# Minibinder design review: Samistivirus MutT-like nucleotide pyrophosphohydrolase

The target is the MutT-like nucleotide pyrophosphohydrolase from Samistivirus.

Target sequence: MTYDVVRVGIGIFVYRKGGEILLGRRKNAHGEGMWAFPGGKQELGESLFAGAKRELIEECGPALEVSSWDILCVGDLRGFKGKHFLDIGVSCYYEGGDPVVMEPHKCFEWRWFSMYDLPSNLFPSVEEYIQAWDGGPMYWKDTYGEPQLEPGTLTPSGVKNEGECPRPHEDGESYPCHVCGADV

Starting binder sequence: SETFKKLKELIEAIINEKDKAIKRKGVKEAKELVAIAAANGLLTFNQTRALERRIRIAEDLAK

Predicted starting complex, target first:
């Protein structure tokens, strides 16, 4: 498999009182009908939280007010839609306003769900975001032909990974550890 | 960790408390306990942030 670039995706975990999170039902895209967080790609020259705020406004409208931006998690997705994404989850707290479907070609609706009563058709990584929000692991990867992360590798939060050492690259052995950014 | 589990349970009880004055007192106590536990190395960074997120929910419910 040959990639042209590594893309930085931003997923936005908006939570509010009552233990609710904001999900949108995907339209005309991979995973149509599934519920996913708002999000998009980080753009060149853009800081992470600025990109998250821009995507939230673009998808949900300017009336949705949020605060308390924080880093939530990182997903290393090398087989997602045939592309290589570094998926960065951020969290923010709902302060008020209603989300609006700003991109009706891409989204059927926005809805608040209790984390205790989630729909059955969740888009991939939604459960990993929830686990990270609740004190679980902040890093995961897809199983794109690789062993688990090498033990002792630090996450961006400074927590050591519980994974195993990665396997060699498919094009021949150039280094022993997938944690250091394996090429495919 | 046992500390994380105990603090999480405390905060959930505060969230479920019906009396707002009792809930507000509980929120203040929970903030102090989380800060002490974090300062003493009993919580990871992500555990501390997770507890703070739950406290934020309790705080809003106490308003």
């Amino acid at each position: 498999m040959t990639y042209d670039v590594v893309r930085v995706g931003i997923g936005i975990f908006v939570y509010r009182k009552g233990g609710e999170i904001l999900l949108g039902r995907r339209k005309n895209a991979h995973g149509e009908g599934m519920w996913a967080f708002p999000g998009g790609k980080q753009e060149l020259g853009e800081s992470l939280f600025a990109g998250a705020k821009r995507e939230l406004i673009e998808e949900c409208g300017p009336a949705l007010e949020v605060s308390s931006w924080d880093i939530l998690c990182v997903g290393d997705l090398r087989g997602f839609k045939g592309k290589h994404f570094l998926d960065i989850g951020v969290s923010c707290y709902y302060e008020g306003g209603d989300p609006v479907v700003m991109e009706p070609h891409k989204c059927f609706e926005w809805r608040w769900f209790s984390m205790y009563d989630l729909p059955s058709n969740l888009f991939p990584s939604v459960e990993e975001y929830i686990q990270a929000w609740d004190g679980g692991p902040m890093y995961w990867k897809d199983t794109y032909g690789e062993p688990q992360l090498e033990p002792g590798t630090l996450t961006p939060s400074g927590v050591k990974n519980e994974g195993e050492c990665p396997r060699p690259h498919e094009d021949g052995e150039s280094y022993p550890c997938h944690v250091c950014g394996a090429d495919v | 960790s046992e500390t994380f589990k105990k603090l999480k349970e405390l905060i959930e009880a505060i969230i479920n408390e019906k009396d707002k004055a009792i809930k507000r007192k509980g929120v203040k106590e929970a903030k102090e306990l989380v800060a002490i536990a974090a300062a003493n190395g009993l919580l990871t960074f992500n555990q501390t942030r997770a507890l703070e997120r739950r406290i934020r929910i309790a705080e809003d419910l106490a308003k």

Every structure and every effect on binding described here is a computed prediction, not a measurement.

## Step 1: F45P

Judged against the starting design, the predicted effect of F45P on binding is neutral. Neither phenylalanine nor proline makes steady target contact from this position in binder helix 3. Next door, binder N46 loses its hydrogen bond to the backbone of target A132 and its contact with target G135, at no apparent cost. The starting design remains the current lead.

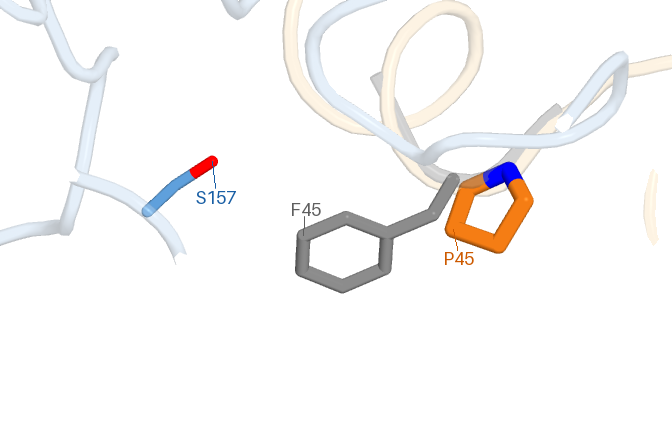
F45P near target S157, with the old side chain in gray, the new one in orange and the target in blue. Dashes in these pictures mark polar contacts in a single prediction; the discussion ignores those that don't recur across predictions.

## Step 2: F45S

Next to the current lead, the F45S variant is predicted to bind about equally well. Serine also finds no lasting partner, and binder N46 gives up the same contacts as before. The aromatic ring appears dispensable, but removing it gains nothing, so the swap is dropped.

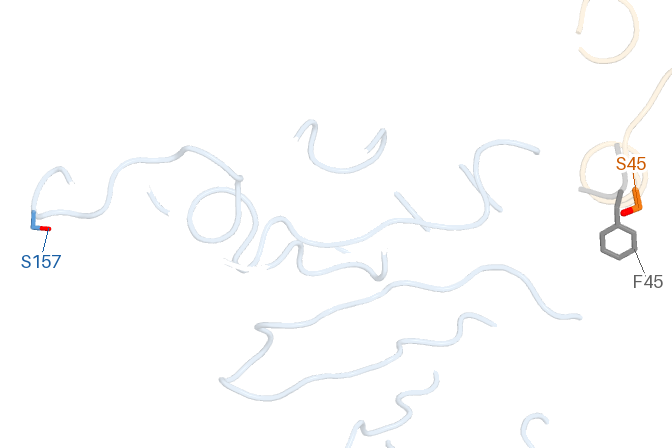
F45S, shown with target S157.

## Step 3: R56I

The R56I variant far outperforms the current lead in predicted binding. In binder helix 3, R56 hydrogen-bonds to target S68, forms a salt bridge with target E95 and rests against target Y93. Isoleucine keeps only the Y93 contact, while binder R53 gains a hydrogen bond to the backbone of target I71.

A compact hydrophobic side chain may suit the tyrosine ring better than a flexible arginine, whose polar contacts must compete with water. The new R53 bond may also contribute. R56I is carried forward as the current lead.

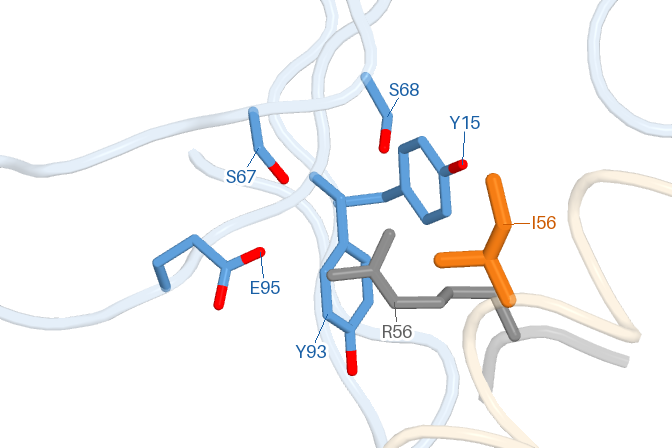
R56I among target Y15, S67, S68, Y93 and E95.

## Step 4: R49S+R53Y

Introduced into this binder, R49S+R53Y is a large setback for predicted binding. Both helix 3 arginines form salt bridges with target D70 in the current lead. Binder R53 also lies against target Y15 and W133 and hydrogen-bonds to the backbones of target I71 and W133.

The variant cannot be placed reliably on the target, so its contacts are unknown. Losing this network is a plausible cause, though the swaps cannot be judged separately. Neither is kept.

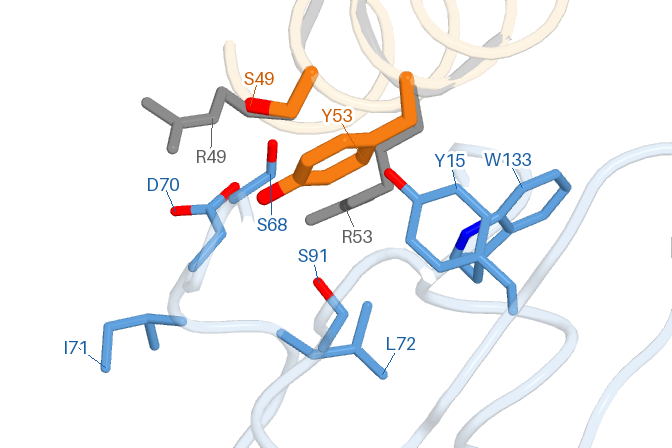
R49S+R53Y laid onto the earlier pose, with target residues including Y15, D70, I71 and W133.

## Step 5: E12K+R49G

The modelled effect of E12K+R49G on binding is neutral, and the current lead stands. Position 12 in binder helix 1 has no steady partner with either charge. Glycine at binder position 49 removes a salt bridge to target D70, and binder R53 trades its backbone partner, target I71, for target A132. The R49 bridge thus looks expendable, which points toward R53Y as the likelier problem in step 4.

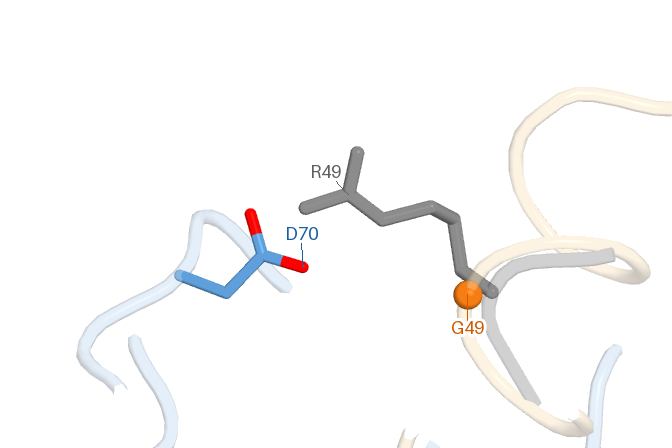
R49G beside target D70.

## Step 6: A35D

Compared with the current lead, the A35D variant is expected to bind about as well. Neither alanine nor aspartate engages the target from this site in binder helix 2, so the added charge probably lies too far from the interface to matter. The swap is not retained.

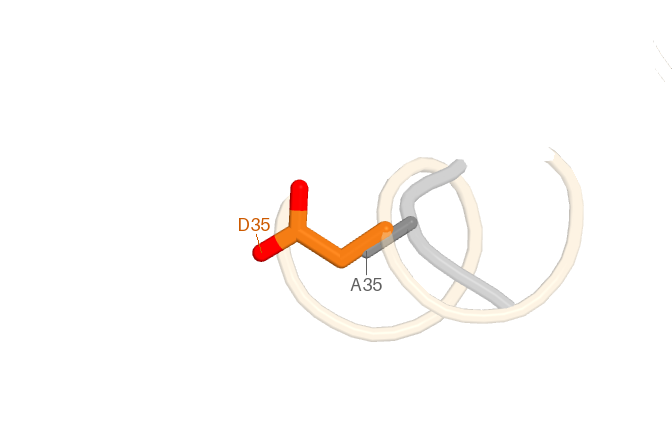
A35D, with no target residue close enough to be drawn.

## Step 7: F45P+T48V

The pair F45P+T48V roughly matches the current lead in predicted binding and is set aside. In the R56I background, binder F45 touches target M138, a contact that proline loses. Position 48, also in binder helix 3, has no consistent partner as threonine or valine. The salt bridge from binder R49 to target D70 disappears too, again suggesting that the interface can do without it.

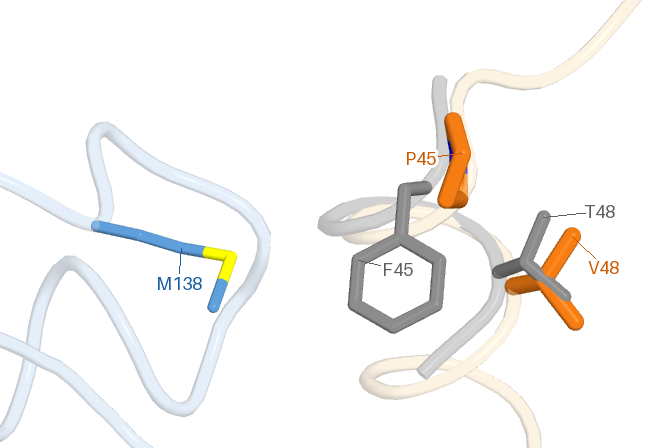
F45P+T48V near target M138.

## Step 8: N46Y+R54N

In this binder, N46Y+R54N is a major setback for computed binding. Both sites are in helix 3. Binder N46 sits against target G135 and M138 and hydrogen-bonds to the backbone of target G136. Tyrosine lies along target G136, P137 and M138 without that bond. Asparagine at binder position 54 still touches target W133 but loses the salt bridge to target D134.

The binder shifts, bringing its F4, Q47 and R49 against target D134, G135 and M138, respectively. Meanwhile, binder R53 loses its hold on target Y15, D70 and the W133 backbone. The new packing seems a poor substitute for the lost polar anchors, and both swaps are discarded.

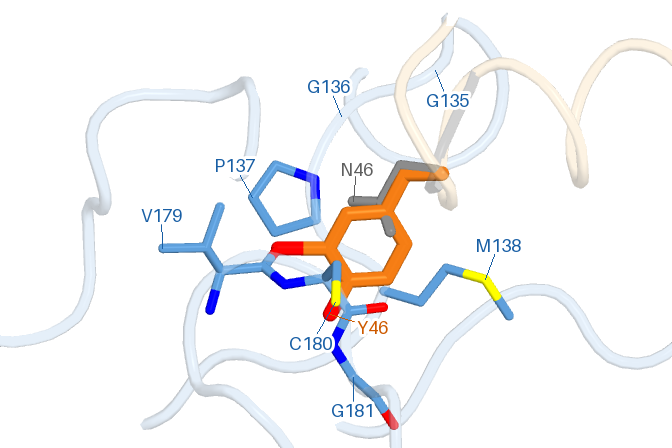
N46Y with the old binder laid onto the new pose, near target residues including G135, G136, P137 and M138.

## Step 9: E12R+D60I

Against the current lead, E12R+D60I brings a large reduction in predicted binding. Binder E12 has no steady target contact, whereas D60, late in binder helix 3, both touches and hydrogen-bonds to target Y93. No dependable pose emerges for the variant. Isoleucine cannot make that hydrogen bond, so D60I is the more natural suspect, but it is not tested alone. The current lead is unchanged.

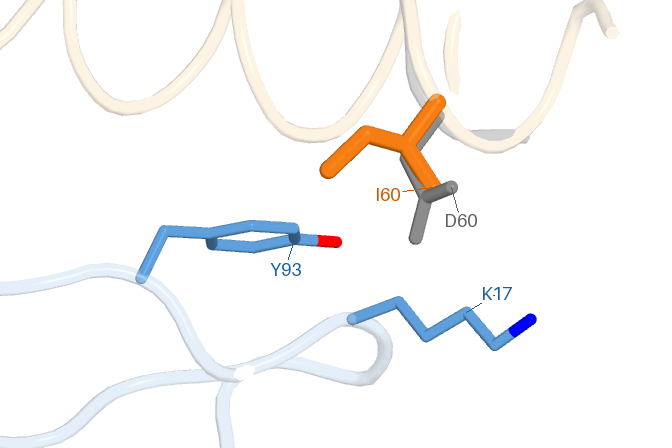
D60I laid onto the earlier pose, beside target K17 and Y93.

## Step 10: N46L+R54P

Next to the current lead, the N46L+R54P variant is predicted to bind far worse, and its placement is uncertain. Leucine lacks the amide that binder N46 offers to the target G136 backbone. Proline cannot replace the salt bridge from binder R54 to target D134, and it may also distort helix 3. Any of these could contribute, and neither swap goes forward.

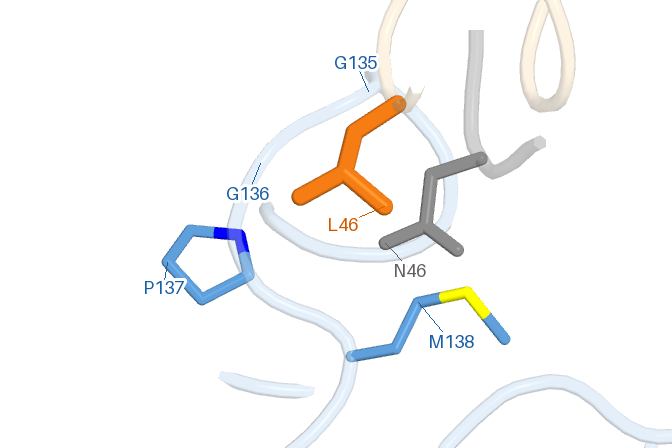
N46L beside target G135, G136, P137 and M138.

## Step 11: N46Y

On its own, N46Y underperforms the current lead in predicted binding and is dropped. Tyrosine keeps the contact with target M138 but loses both the contact with target G135 and the hydrogen bond to target G136. Binder R53 also switches a backbone hydrogen bond from target I71 to A132.

This glycine-containing target loop seems to suit a small polar side chain better than a bulky ring. The decline is smaller than in step 8, suggesting that R54N adds harm of its own there.

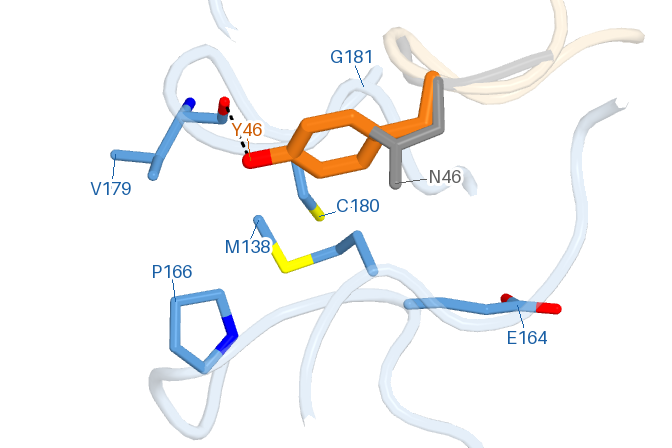
N46Y with the old binder laid onto the new pose, near target M138, E164, P166 and V179 to G181.

## Step 12: R53V+I57E

Introduced together, R53V+I57E is a severe setback for modelled binding. In helix 3 of the current lead, I57 nestles against target Y15, K17 and W133, and binder R53 shares the same aromatic partners.

The variant has no trustworthy pose to inspect. Valine cannot reproduce arginine's salt bridge or hydrogen bonds, and glutamate would put a charge against a largely nonpolar patch. Either could explain the decline, and both are rejected.

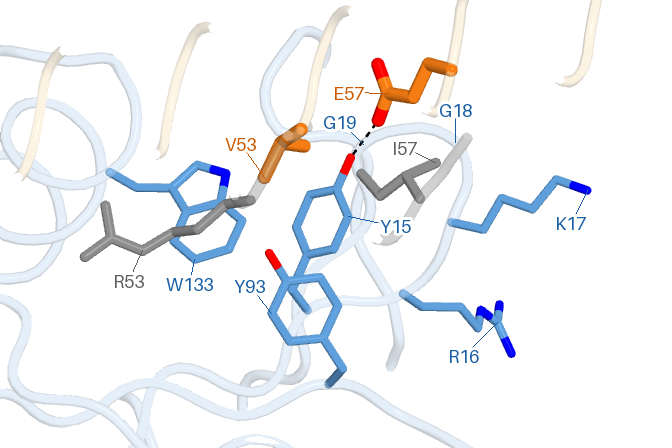
R53V+I57E with target residues including Y15, K17, Y93 and W133.

## Step 13: F45T

Judged against the current lead, F45T has a neutral effect on predicted binding. Threonine gives up the contact between binder F45 and target M138 and adds none. As with proline and serine, the result suggests that this position contributes little. The current lead keeps its phenylalanine.

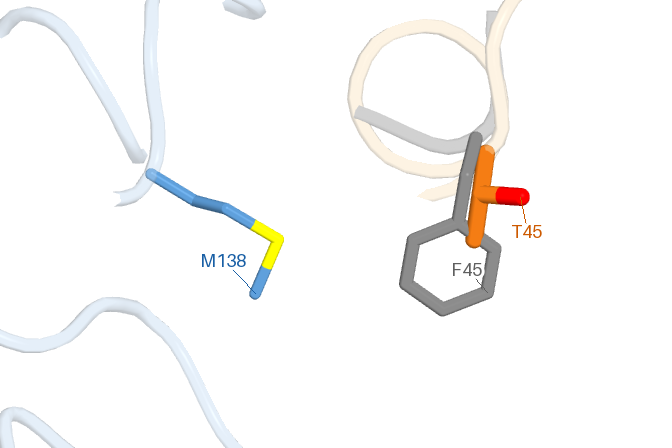
F45T next to target M138.

## Step 14: N46W+I57T

Relative to the current lead, the N46W+I57T variant is expected to bind far worse. Tryptophan lies along target G136, P137 and M138 without asparagine's hydrogen bond. Threonine leaves the target Y15, K17 and W133 patch for target Y93.

The pose moves, so that binder F4 meets target D134 and G135, and binder I15 meets target Y93. Binder A50 parts from target D134, and binder R53 from target Y15 and the W133 backbone. Extra bulk at one site and a less hydrophobic side chain at the other may together unseat helix 3. Neither swap is kept.

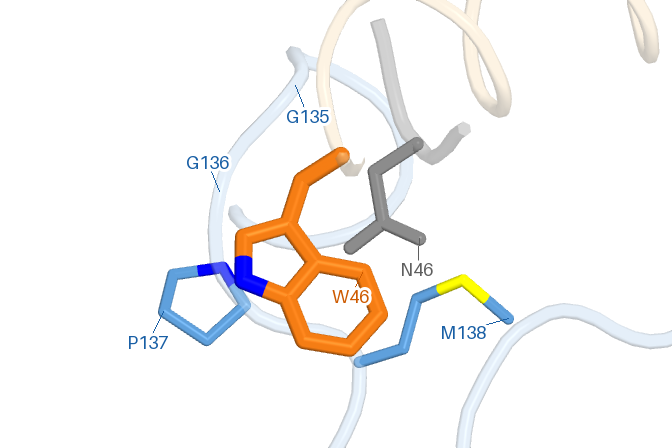
N46W alongside target G135, G136, P137 and M138.

## Step 15: T44P+R49Q

The pair T44P+R49Q outperforms the current lead in predicted binding and is carried forward. Glutamine at binder position 49 replaces the salt bridge to target D70 with a hydrogen bond. Position 44, in the binder loop before helix 3, has no steady target contact before or after. Nearby, binder N46 now hydrogen-bonds to the backbone of target G135 instead of simply resting on it.

Proline may stiffen the entry to the helix, and glutamine may reach D70 with less loss of flexibility than arginine. Neither swap is tested alone, so the gain belongs to the pair.

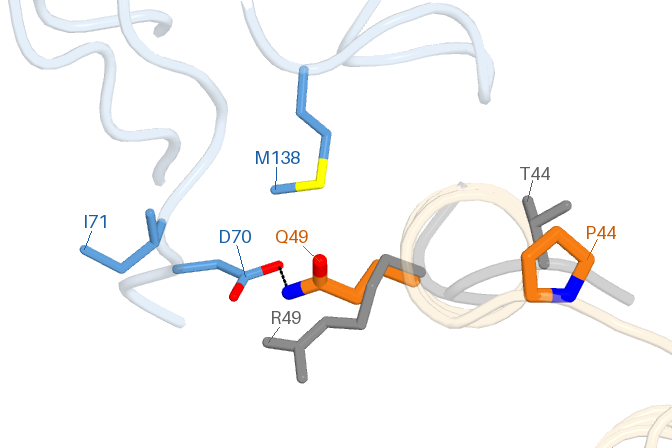
T44P+R49Q with target D70, I71 and M138.

## The overall best design

The best design carries T44P+R49Q+R56I. It has a confidently modelled interface and is predicted to bind far better than the starting design.

Final binder sequence: SETFKKLKELIEAIINEKDKAIKRKGVKEAKELVAIAAANGLLPFNQTQALERRIIIAEDLAK

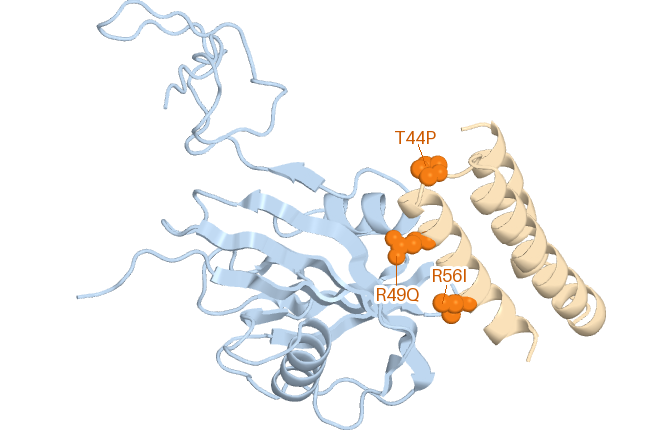
The whole final complex, with the target in pale blue, the binder in pale orange and the side chains changed by T44P+R49Q+R56I as orange spheres.

## What this target wants from a binder

The predictions favor an interface carried by binder helix 3, with R53 and a hydrophobic I57 against target Y15 and W133. Binder R53 also ties into target D70 and the nearby backbone, while binder R54 and helix 1 residue K8 pair with target D134. At target Y93, they favor a compact hydrophobic residue at binder position 56 alongside a hydrogen-bonding D60. Support for keeping binder positions 53, 54, 57 and 60 comes from contacts and paired swaps, so their individual weights remain uncertain.

Near the start of the helix, the predictions favor a small polar N46 facing the target's G135 and G136 backbone, with binder P44 and Q49 taken together. Binder positions 35, 45 and 48 tolerate the swaps tried, and position 49 does not appear to need a positive charge. They argue against bulky rings at binder position 46, proline in the middle of helix 3, polar replacements for I57, and combinations that strip R53, R54 or D60 of their polar contacts.